Client: Which surface of the target does this binder cover?

Consultant: A largely loop-built patch on a bacterial ToxN/AbiQ family toxin, from a type III toxin-antitoxin system. All structures and outcomes here are computed predictions about the interface, not measurements.

Client: The target sequence is: MEKLNFYYVDFAYTNYLKNAEIEKRGVSRVPNMDYGVSRKRKFLCGVVLQVREMNYYVPVTSFKQQKPDNFLIQADNGQIVASLRFNYMFPVPKSALSLRSIDDEPDRAYRALLAQELRFCIKNQERIQYLAERTYKRVLLGKNPGLVANSCDFLLLEHKCQLWVTQNTDG

The starting 80-residue minibinder is: GLTEQDQLLLAVAADFLAYLRARGIDPEAISPSSGELYSQYQAFLKQQPPSPEERQAYVDLEKMDDDDLRDVLREVIRRE

Structure prediction before any mutation:
């Protein structure tokens, strides 16, 4: 798989996935990527996993606590500054993505932090991809009800991703 | 203007703020790197389960990191 990078996702697509999860489960674990009361635009790291030609992306968050199904991101000074939480990963088609260019970030300090985070992810890419696959298998196995309840419904979202592609793109 | 979902989010966050205050916990005094705010939210969930209308708002707050959750609590305080 290609080098990891950071991406924004189309809100129409994430809302489509959220609505599908709400209809089936009563709630959705698909992350909110739009503005709410927060002023920061949320973004994804990927590709962390490929299943049946679908690519998975995982939110980059400032959550810093170690959990069984996450990966902690260090800055250059060794401090934990972010994490990838694989229970919130979901498939995204190429047509719903745009690159989060680090060079386009106007705030100098934040731009430097993002560069450090991306370098750390690339350095650990094989570990990240292993952990994403492990979480995928653990959720599908279904023996941990808490993990299943707190994760995206991967099979549902894969089905919806495939439908989105046939309905919304020719490529 | 706030969406209905944003209004529900702020209402649940206000309940969480009341929960913290009842326990003498100042969310501004908690280090954002400690994970304590996340831990307190997990305890809050156990004590105050959501109504059906609130379920997504509860999940949305649970998904937040401590920085985002603090920002929401600050917005609740600002509106008081």
């Amino acid at each position: 798989m290609e080098k990891l990078n950071f991406y924004y996702v189309d809100f129409a697509y994430t809302n489509y996935l959220k609505n599908a999860e709400i209809e089936k489960r009563g709630v959705s674990r698909v992350p909110n990527m739009d503005y709410g009361v927060s002023r920061k635009r949320k973004f994804l790291c990927g590709v962390v996993l490929q299943v049946r030609e679908m690519n998975y992306y995982v939110p980059v968050t400032s959550f810093k606590q170690q959990k069984p199904d996450n990966f902690l991101i260090q800055a250059d000074n060794g401090q934990i500054v972010a994490s990838l939480r694989f229970n919130y990963m979901f498939p995204v088609p190429k047509s719903a993505l745009s690159l989060r260019s680090i060079d386009d970030e106007p705030d100098r300090a934040y731009r430097a932090l993002l560069a450090q985070e991306l370098r750390f992810c690339i350095k650990n890419q094989e570990r990240i991809q292993y952990l994403a696959e492990r979480t995928y298998k653990r959720v599908l196995l279904g023996k941990n009800p808490g993990l299943v309840a707190n994760s995206c419904d991967f099979l549902l979202l894969e089905h919806k991703c495939q439908l989105w592609v046939t309905q919304n793109t020719d490529g | 203007g706030l969406t209905e979902q944003d209004q529900l989010l702020l209402a649940v966050a206000a309940d969480f703020l009341a929960y913290l205050r009842a326990r003498g916990i100042d969310p501004e005094a908690i280090s954002p790197s400690s994970g304590e705010l996340y831990s307190q939210y997990q305890a809050f969930l156990k004590q105050q389960p959501p109504s059906p209308e609130e379920r997504q708002a509860y999940v949305d707050l649970e998904k937040m990191d401590d920085d985002d959750l603090r920002d929401v609590l600050r917005e609740v305080i600002r509106r008081e």

The first candidate changes binder proline 32 to methionine, tyrosine 38 to asparagine and aspartate 60 to arginine. The originals respectively graze target Lys64, rest against Phe63 and hydrogen-bond to Asn32. Does the predicted grip weaken or strengthen?

Consultant: It weakens greatly, leaving no reliable pose. Losing the aromatic contact may contribute, but the substitutions cannot be separated.

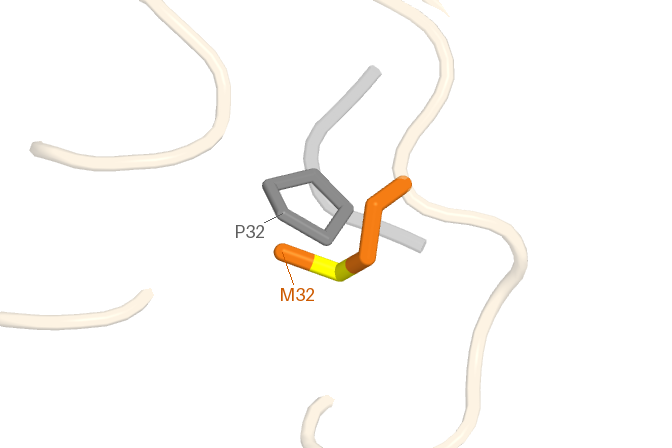
Proline 32 to methionine, overlaid on the earlier pose with no target residue nearby; close-ups show old side chains gray, new ones orange and target residues blue. The close-ups each come from a single predicted structure, whose polar contacts are dashed; the description keeps to bonds found in a majority of the models.

Client: Would glycine 35 to histidine with valine 59 to histidine bind better or worse? The glycine skims target Gln65; the valine packs against target Val27 and Arg29.

Consultant: Far worse, by prediction, with placement uncertain. Either histidine could be too bulky.

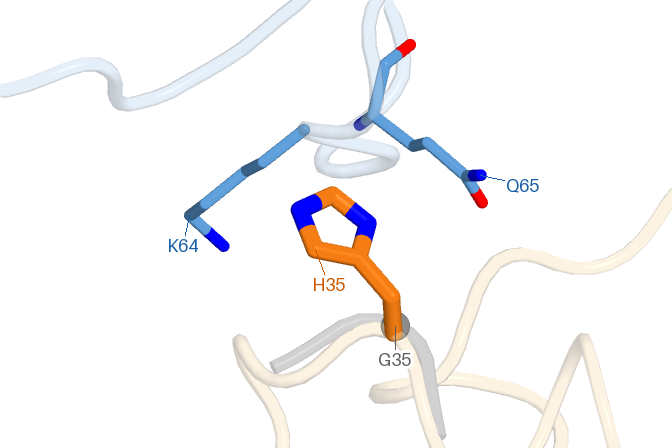
Glycine 35 to histidine, overlaid beside target Lys64 and Gln65.

Client: True or false: aspartate 6 to leucine with aspartate 65 to asparagine costs binding. The former brushes target Gly36; the latter hydrogen-bonds to target Ser62 and contacts Phe63.

Consultant: True, predicted binding drops steeply. Without a dependable pose, contacts cannot explain why.

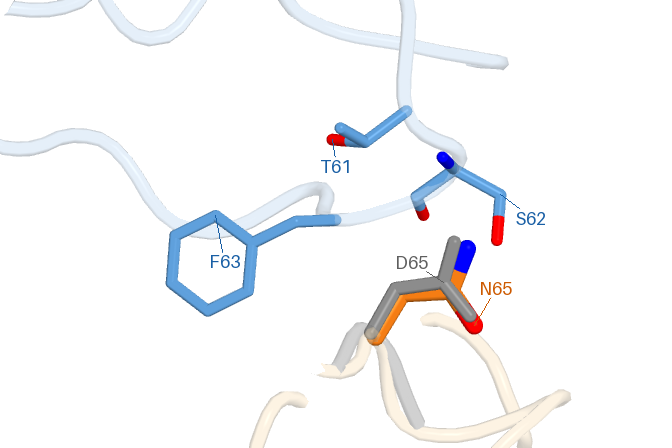
Aspartate 65 to asparagine, overlaid beside target Thr61, Ser62 and Phe63.

Client: Does lysine 63 to arginine with aspartate 67 to glutamate loosen or tighten the grip? The lysine lies against target Arg29 and Tyr88, hydrogen-bonding to Val30's backbone; the aspartate hydrogen-bonds to target Ser62.

Consultant: It loosens the modelled grip, and the pose is unresolved. Both charges survive, so shape or reach probably matters.

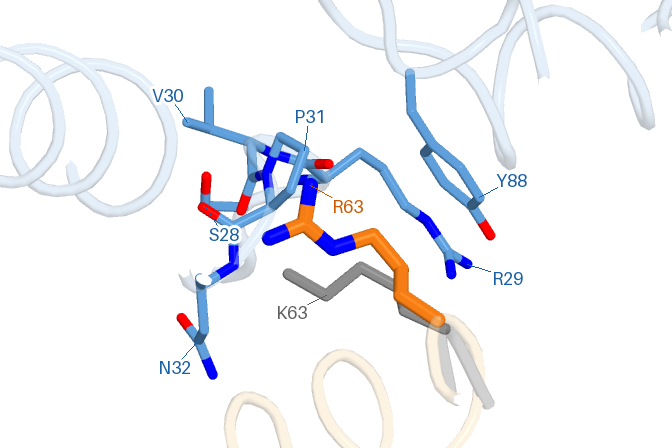
Lysine 63 to arginine, overlaid near target Arg29, Val30 and Tyr88.

Client: Is leucine 9 to methionine with aspartate 60 to methionine better or worse? The leucine just reaches target Val37; the aspartate hydrogen-bonds to target Asn32.

Consultant: Much worse in the predictions, with no convincing arrangement. Position 60 may prefer a polar group facing that asparagine.

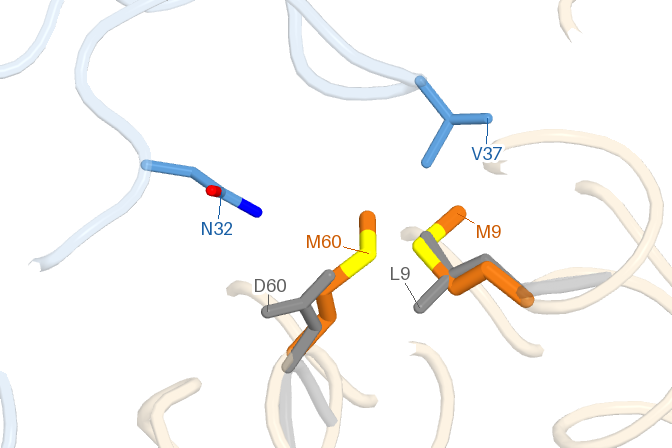
Aspartate 60 and leucine 9 to methionine, overlaid near target Asn32 and Val37.

Client: True or false: glutamine 5 to glutamate with serine 39 to asparagine sacrifices binding. Neither original touches the target consistently.

Consultant: False; predicted binding improves, making this the current lead. Binder Glu5 forms a salt bridge with target Lys18, while binder Asn39 and Gly35's backbone hydrogen-bond to target Gln65. These links plausibly outweigh binder Leu10 leaving target Val37.

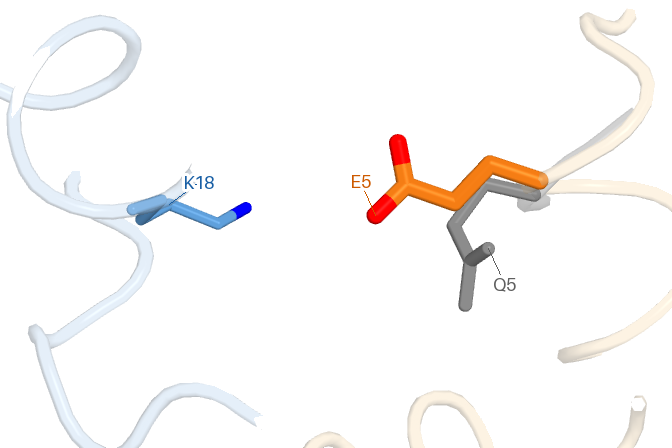
Glutamine 5 to glutamate, beside target Lys18.

Client: From there, do serine 33 to isoleucine, asparagine 39 to aspartate and glutamine 56 to phenylalanine weaken or strengthen the hold? The serine contacts target Lys64; the others hydrogen-bond to target Gln65 and Ser28's backbone, respectively.

Consultant: The expected hold weakens sharply, and no clear pose emerges. Phenylalanine cannot supply glutamine's hydrogen bond, which is one possible cause.

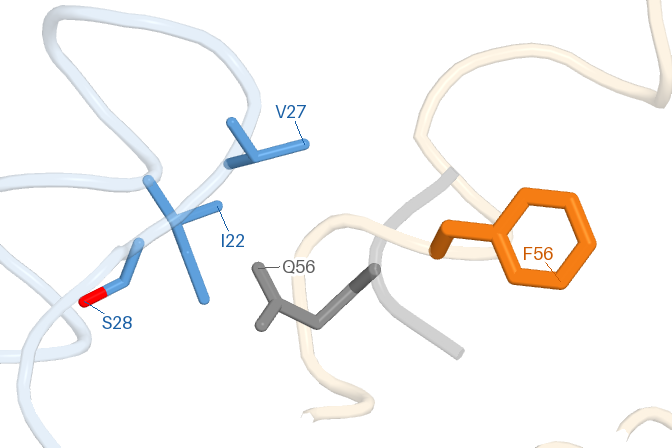
Glutamine 56 to phenylalanine, overlaid near target Ile22, Val27 and Ser28.

Client: Would glutamate 5 to leucine with arginine 55 to threonine bind better or worse than the current lead? The glutamate pairs with target Lys18; the arginine grazes target Val27.

Consultant: Far worse, as computed. Binder Thr55 packs against target Val27, but binder Leu5 finds no steady partner. The lost charge pair may contribute.

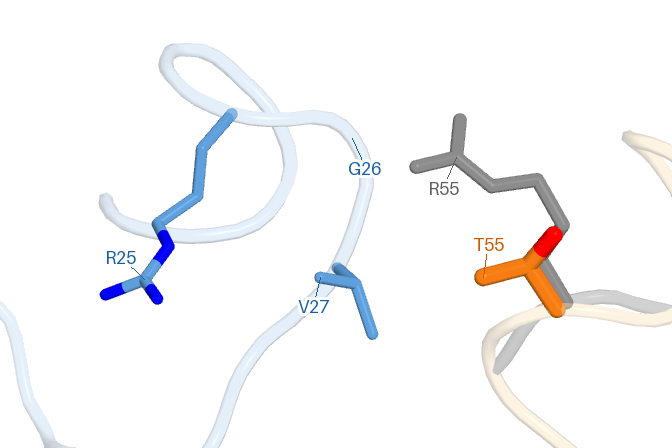
Arginine 55 to threonine, near target Arg25, Gly26 and Val27.

Client: True or false: aspartate 65 to glutamine with aspartate 68 to alanine costs binding. The first engages target Ser62 and Phe63; the second forms salt bridges with target Lys40 and Lys42.

Consultant: True, the predicted loss is large, with no trustworthy pose. Removing the acid facing those lysines is a plausible cause.

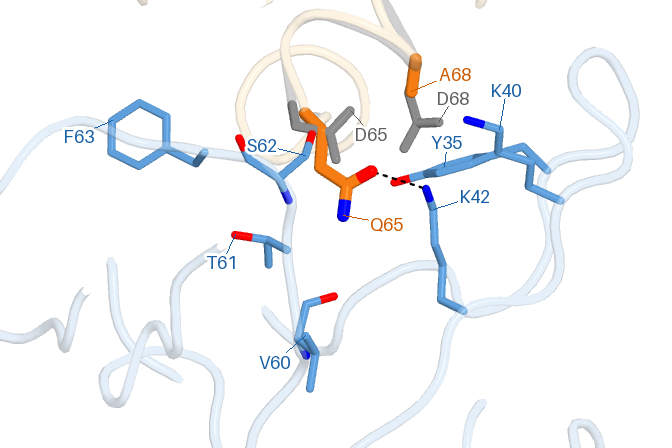
Aspartate 65 to glutamine and aspartate 68 to alanine, near target Lys40, Lys42, Ser62 and Phe63.

Client: Does aspartate 60 to asparagine with lysine 63 to methionine weaken or strengthen the grip? The aspartate hydrogen-bonds to target Asn32; the lysine bonds to the target backbone at Ser28 and Val30 and lies against Arg29 and Tyr88.

Consultant: It strengthens the predicted grip, and both substitutions join the current lead. Binder Asn60 only grazes its partner, while Met63 keeps the packing. Binder Leu10 and Gln56 gain contact with target Val37 and Val27, respectively. Shedding a positive charge beside target Arg29 may help, though neither substitution is isolated.

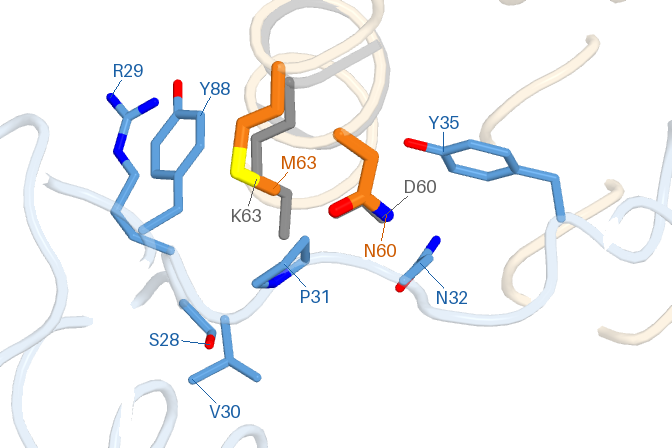
Lysine 63 to methionine and aspartate 60 to asparagine, near target Arg29, Asn32 and Tyr88.

Client: Is methionine 63 to glutamine with aspartate 68 to glutamate better or worse? The methionine rests against target Arg29 and Tyr88; the aspartate pairs with target Lys40 and Lys42.

Consultant: Much worse, by prediction. Binder Gln63 hydrogen-bonds to target Arg29's backbone and still touches Tyr88; binder Glu68 contacts target Ser38 but bridges only Lys42. Binder Gly35 loses target Gln65, and contacts around target Val27 rearrange, suggesting a disturbed fit.

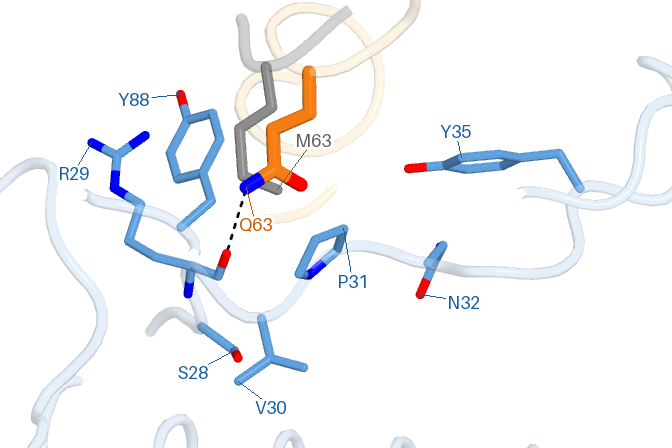
Methionine 63 to glutamine, near target Arg29 and Tyr88.

Client: True or false: arginine 55 to valine with glutamine 56 to histidine loses binding. The arginine skims target Val27; the glutamine contacts target Ile22, Val27 and Ser28, hydrogen-bonding to that serine's backbone.

Consultant: True, modelled binding falls heavily, and placement is doubtful. Histidine may not reproduce glutamine's flexible reach.

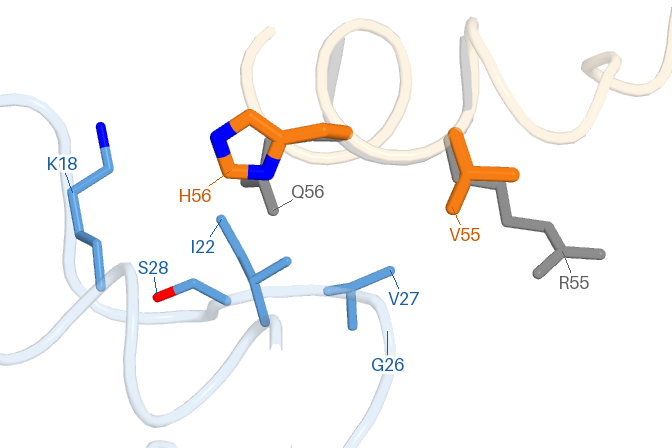
Glutamine 56 to histidine and arginine 55 to valine, near target Ile22, Val27 and Ser28.

Client: Does aspartate 6 to asparagine with arginine 55 to valine loosen or tighten the hold? The aspartate brushes target Gly36 and Val37, the arginine target Val27.

Consultant: The predicted hold loosens greatly. Both replacements make only glancing contact, and packing against target Val37 and Val27 diminishes. Binder Asp68 loses target Lys40, while binder Arg74 approaches target Arg39, so poorer charge matching may contribute.

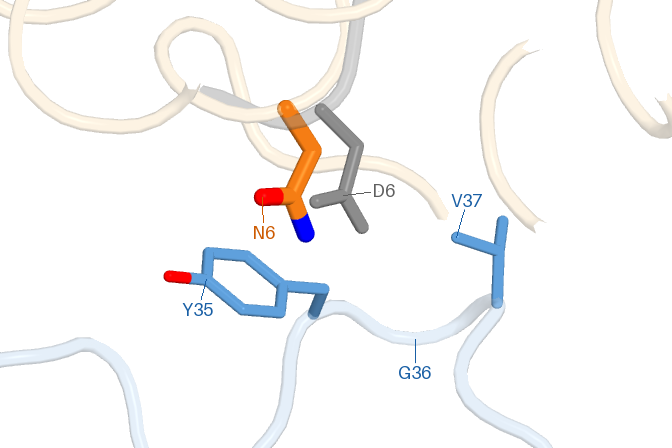
Aspartate 6 to asparagine, near target Tyr35, Gly36 and Val37.

Client: Would glutamine 56 to methionine with aspartate 71 to methionine bind better or worse? The glutamine hydrogen-bonds to target Ser28; the aspartate pairs with target Lys40.

Consultant: Far worse, as modelled, without a settled pose. Methionine replaces neither polar interaction, which could explain it.

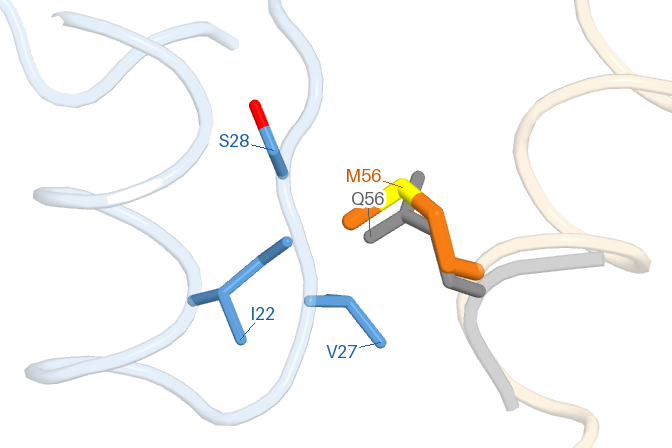
Glutamine 56 to methionine, overlaid near target Ile22, Val27 and Ser28.

Client: True or false: asparagine 60 to glycine with glutamate 62 to aspartate costs binding. The asparagine grazes target Asn32; the glutamate forms a salt bridge with target Arg29.

Consultant: True, expected binding drops sharply, leaving the arrangement uncertain. Glycine may destabilize the helix, and aspartate may fall short of the arginine.

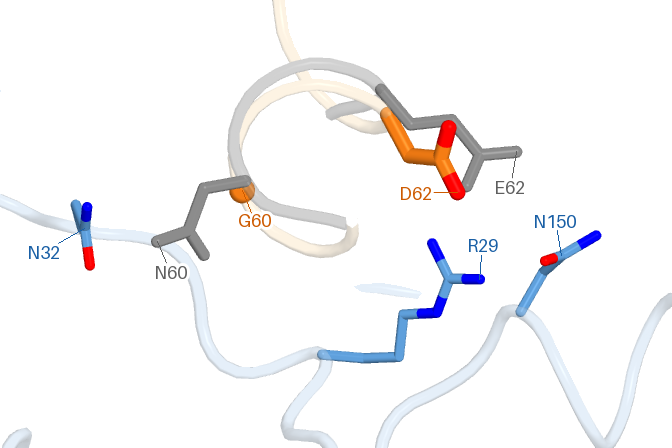
Glutamate 62 to aspartate and asparagine 60 to glycine, overlaid near target Arg29, Asn32 and Asn150.

Client: Do aspartate 6 to glutamate, glutamate 54 to threonine and aspartate 65 to alanine weaken or strengthen the grip? The first brushes target Gly36 and Val37, the second lacks steady contact, and the third hydrogen-bonds to target Ser62 and touches Phe63.

Consultant: They strengthen the predicted grip and are all kept. Binder Ala65 retains the packing without the hydrogen bonds, Glu6 only skims the target, and Thr54 has no steady partner. Binder Glu5 gains a hydrogen bond to target Asn32, and binder Tyr38 meets target Gln65 and Lys67. A smaller residue at 65 may ease the fit, but credit cannot be assigned.

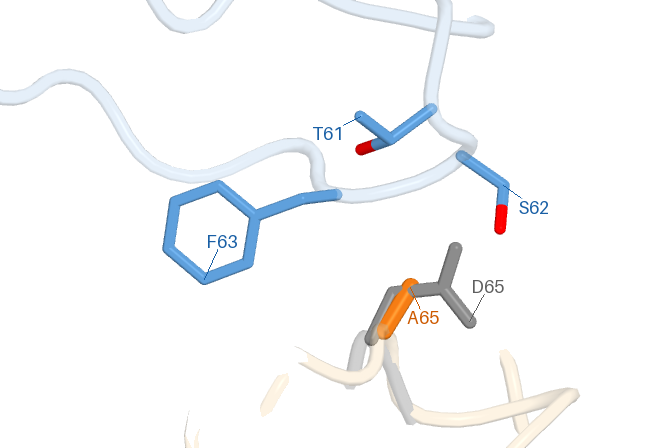
Aspartate 65 to alanine, beside target Thr61, Ser62 and Phe63.

Client: Which design is best overall?

Consultant: That one, with a confidently modelled interface and far better predicted binding than the start. It carries Glu5, Glu6, Asn39, Thr54, Asn60, Met63 and Ala65: GLTEEEQLLLAVAADFLAYLRARGIDPEAISPSSGELYNQYQAFLKQQPPSPETRQAYVNLEMMADDDLRDVLREVIRRE

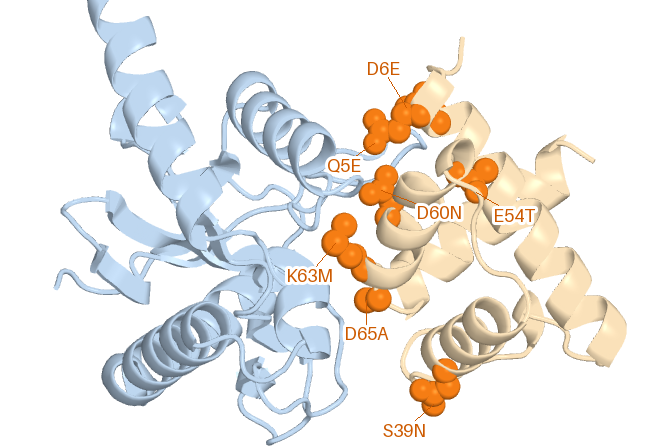
The final complex, with target pale blue, binder pale orange and substituted side chains as orange spheres.

Client: What does this target want from a binder?

Consultant: The predictions favor acids facing its basic residues: binder Glu62 at target Arg29, and binder Asp68 at target Lys42. They favor nonpolar packing from binder Val59 and Met63 around target Val27, Arg29 and Tyr88, and the binder's aromatic Tyr38 and small Ala65 against target Phe63. Binder Glu5, Asn39, Gln56 and Asp67 supply hydrogen bonds to target Asn32, Gln65, Ser28 and Ser62, respectively.

They disfavor replacing binder Arg55 or Gln56, enlarging Gly35 or Val59, placing amides at 65, and resizing the acids at 62, 67 and 68. Every candidate combines substitutions, so each positional preference remains an inference.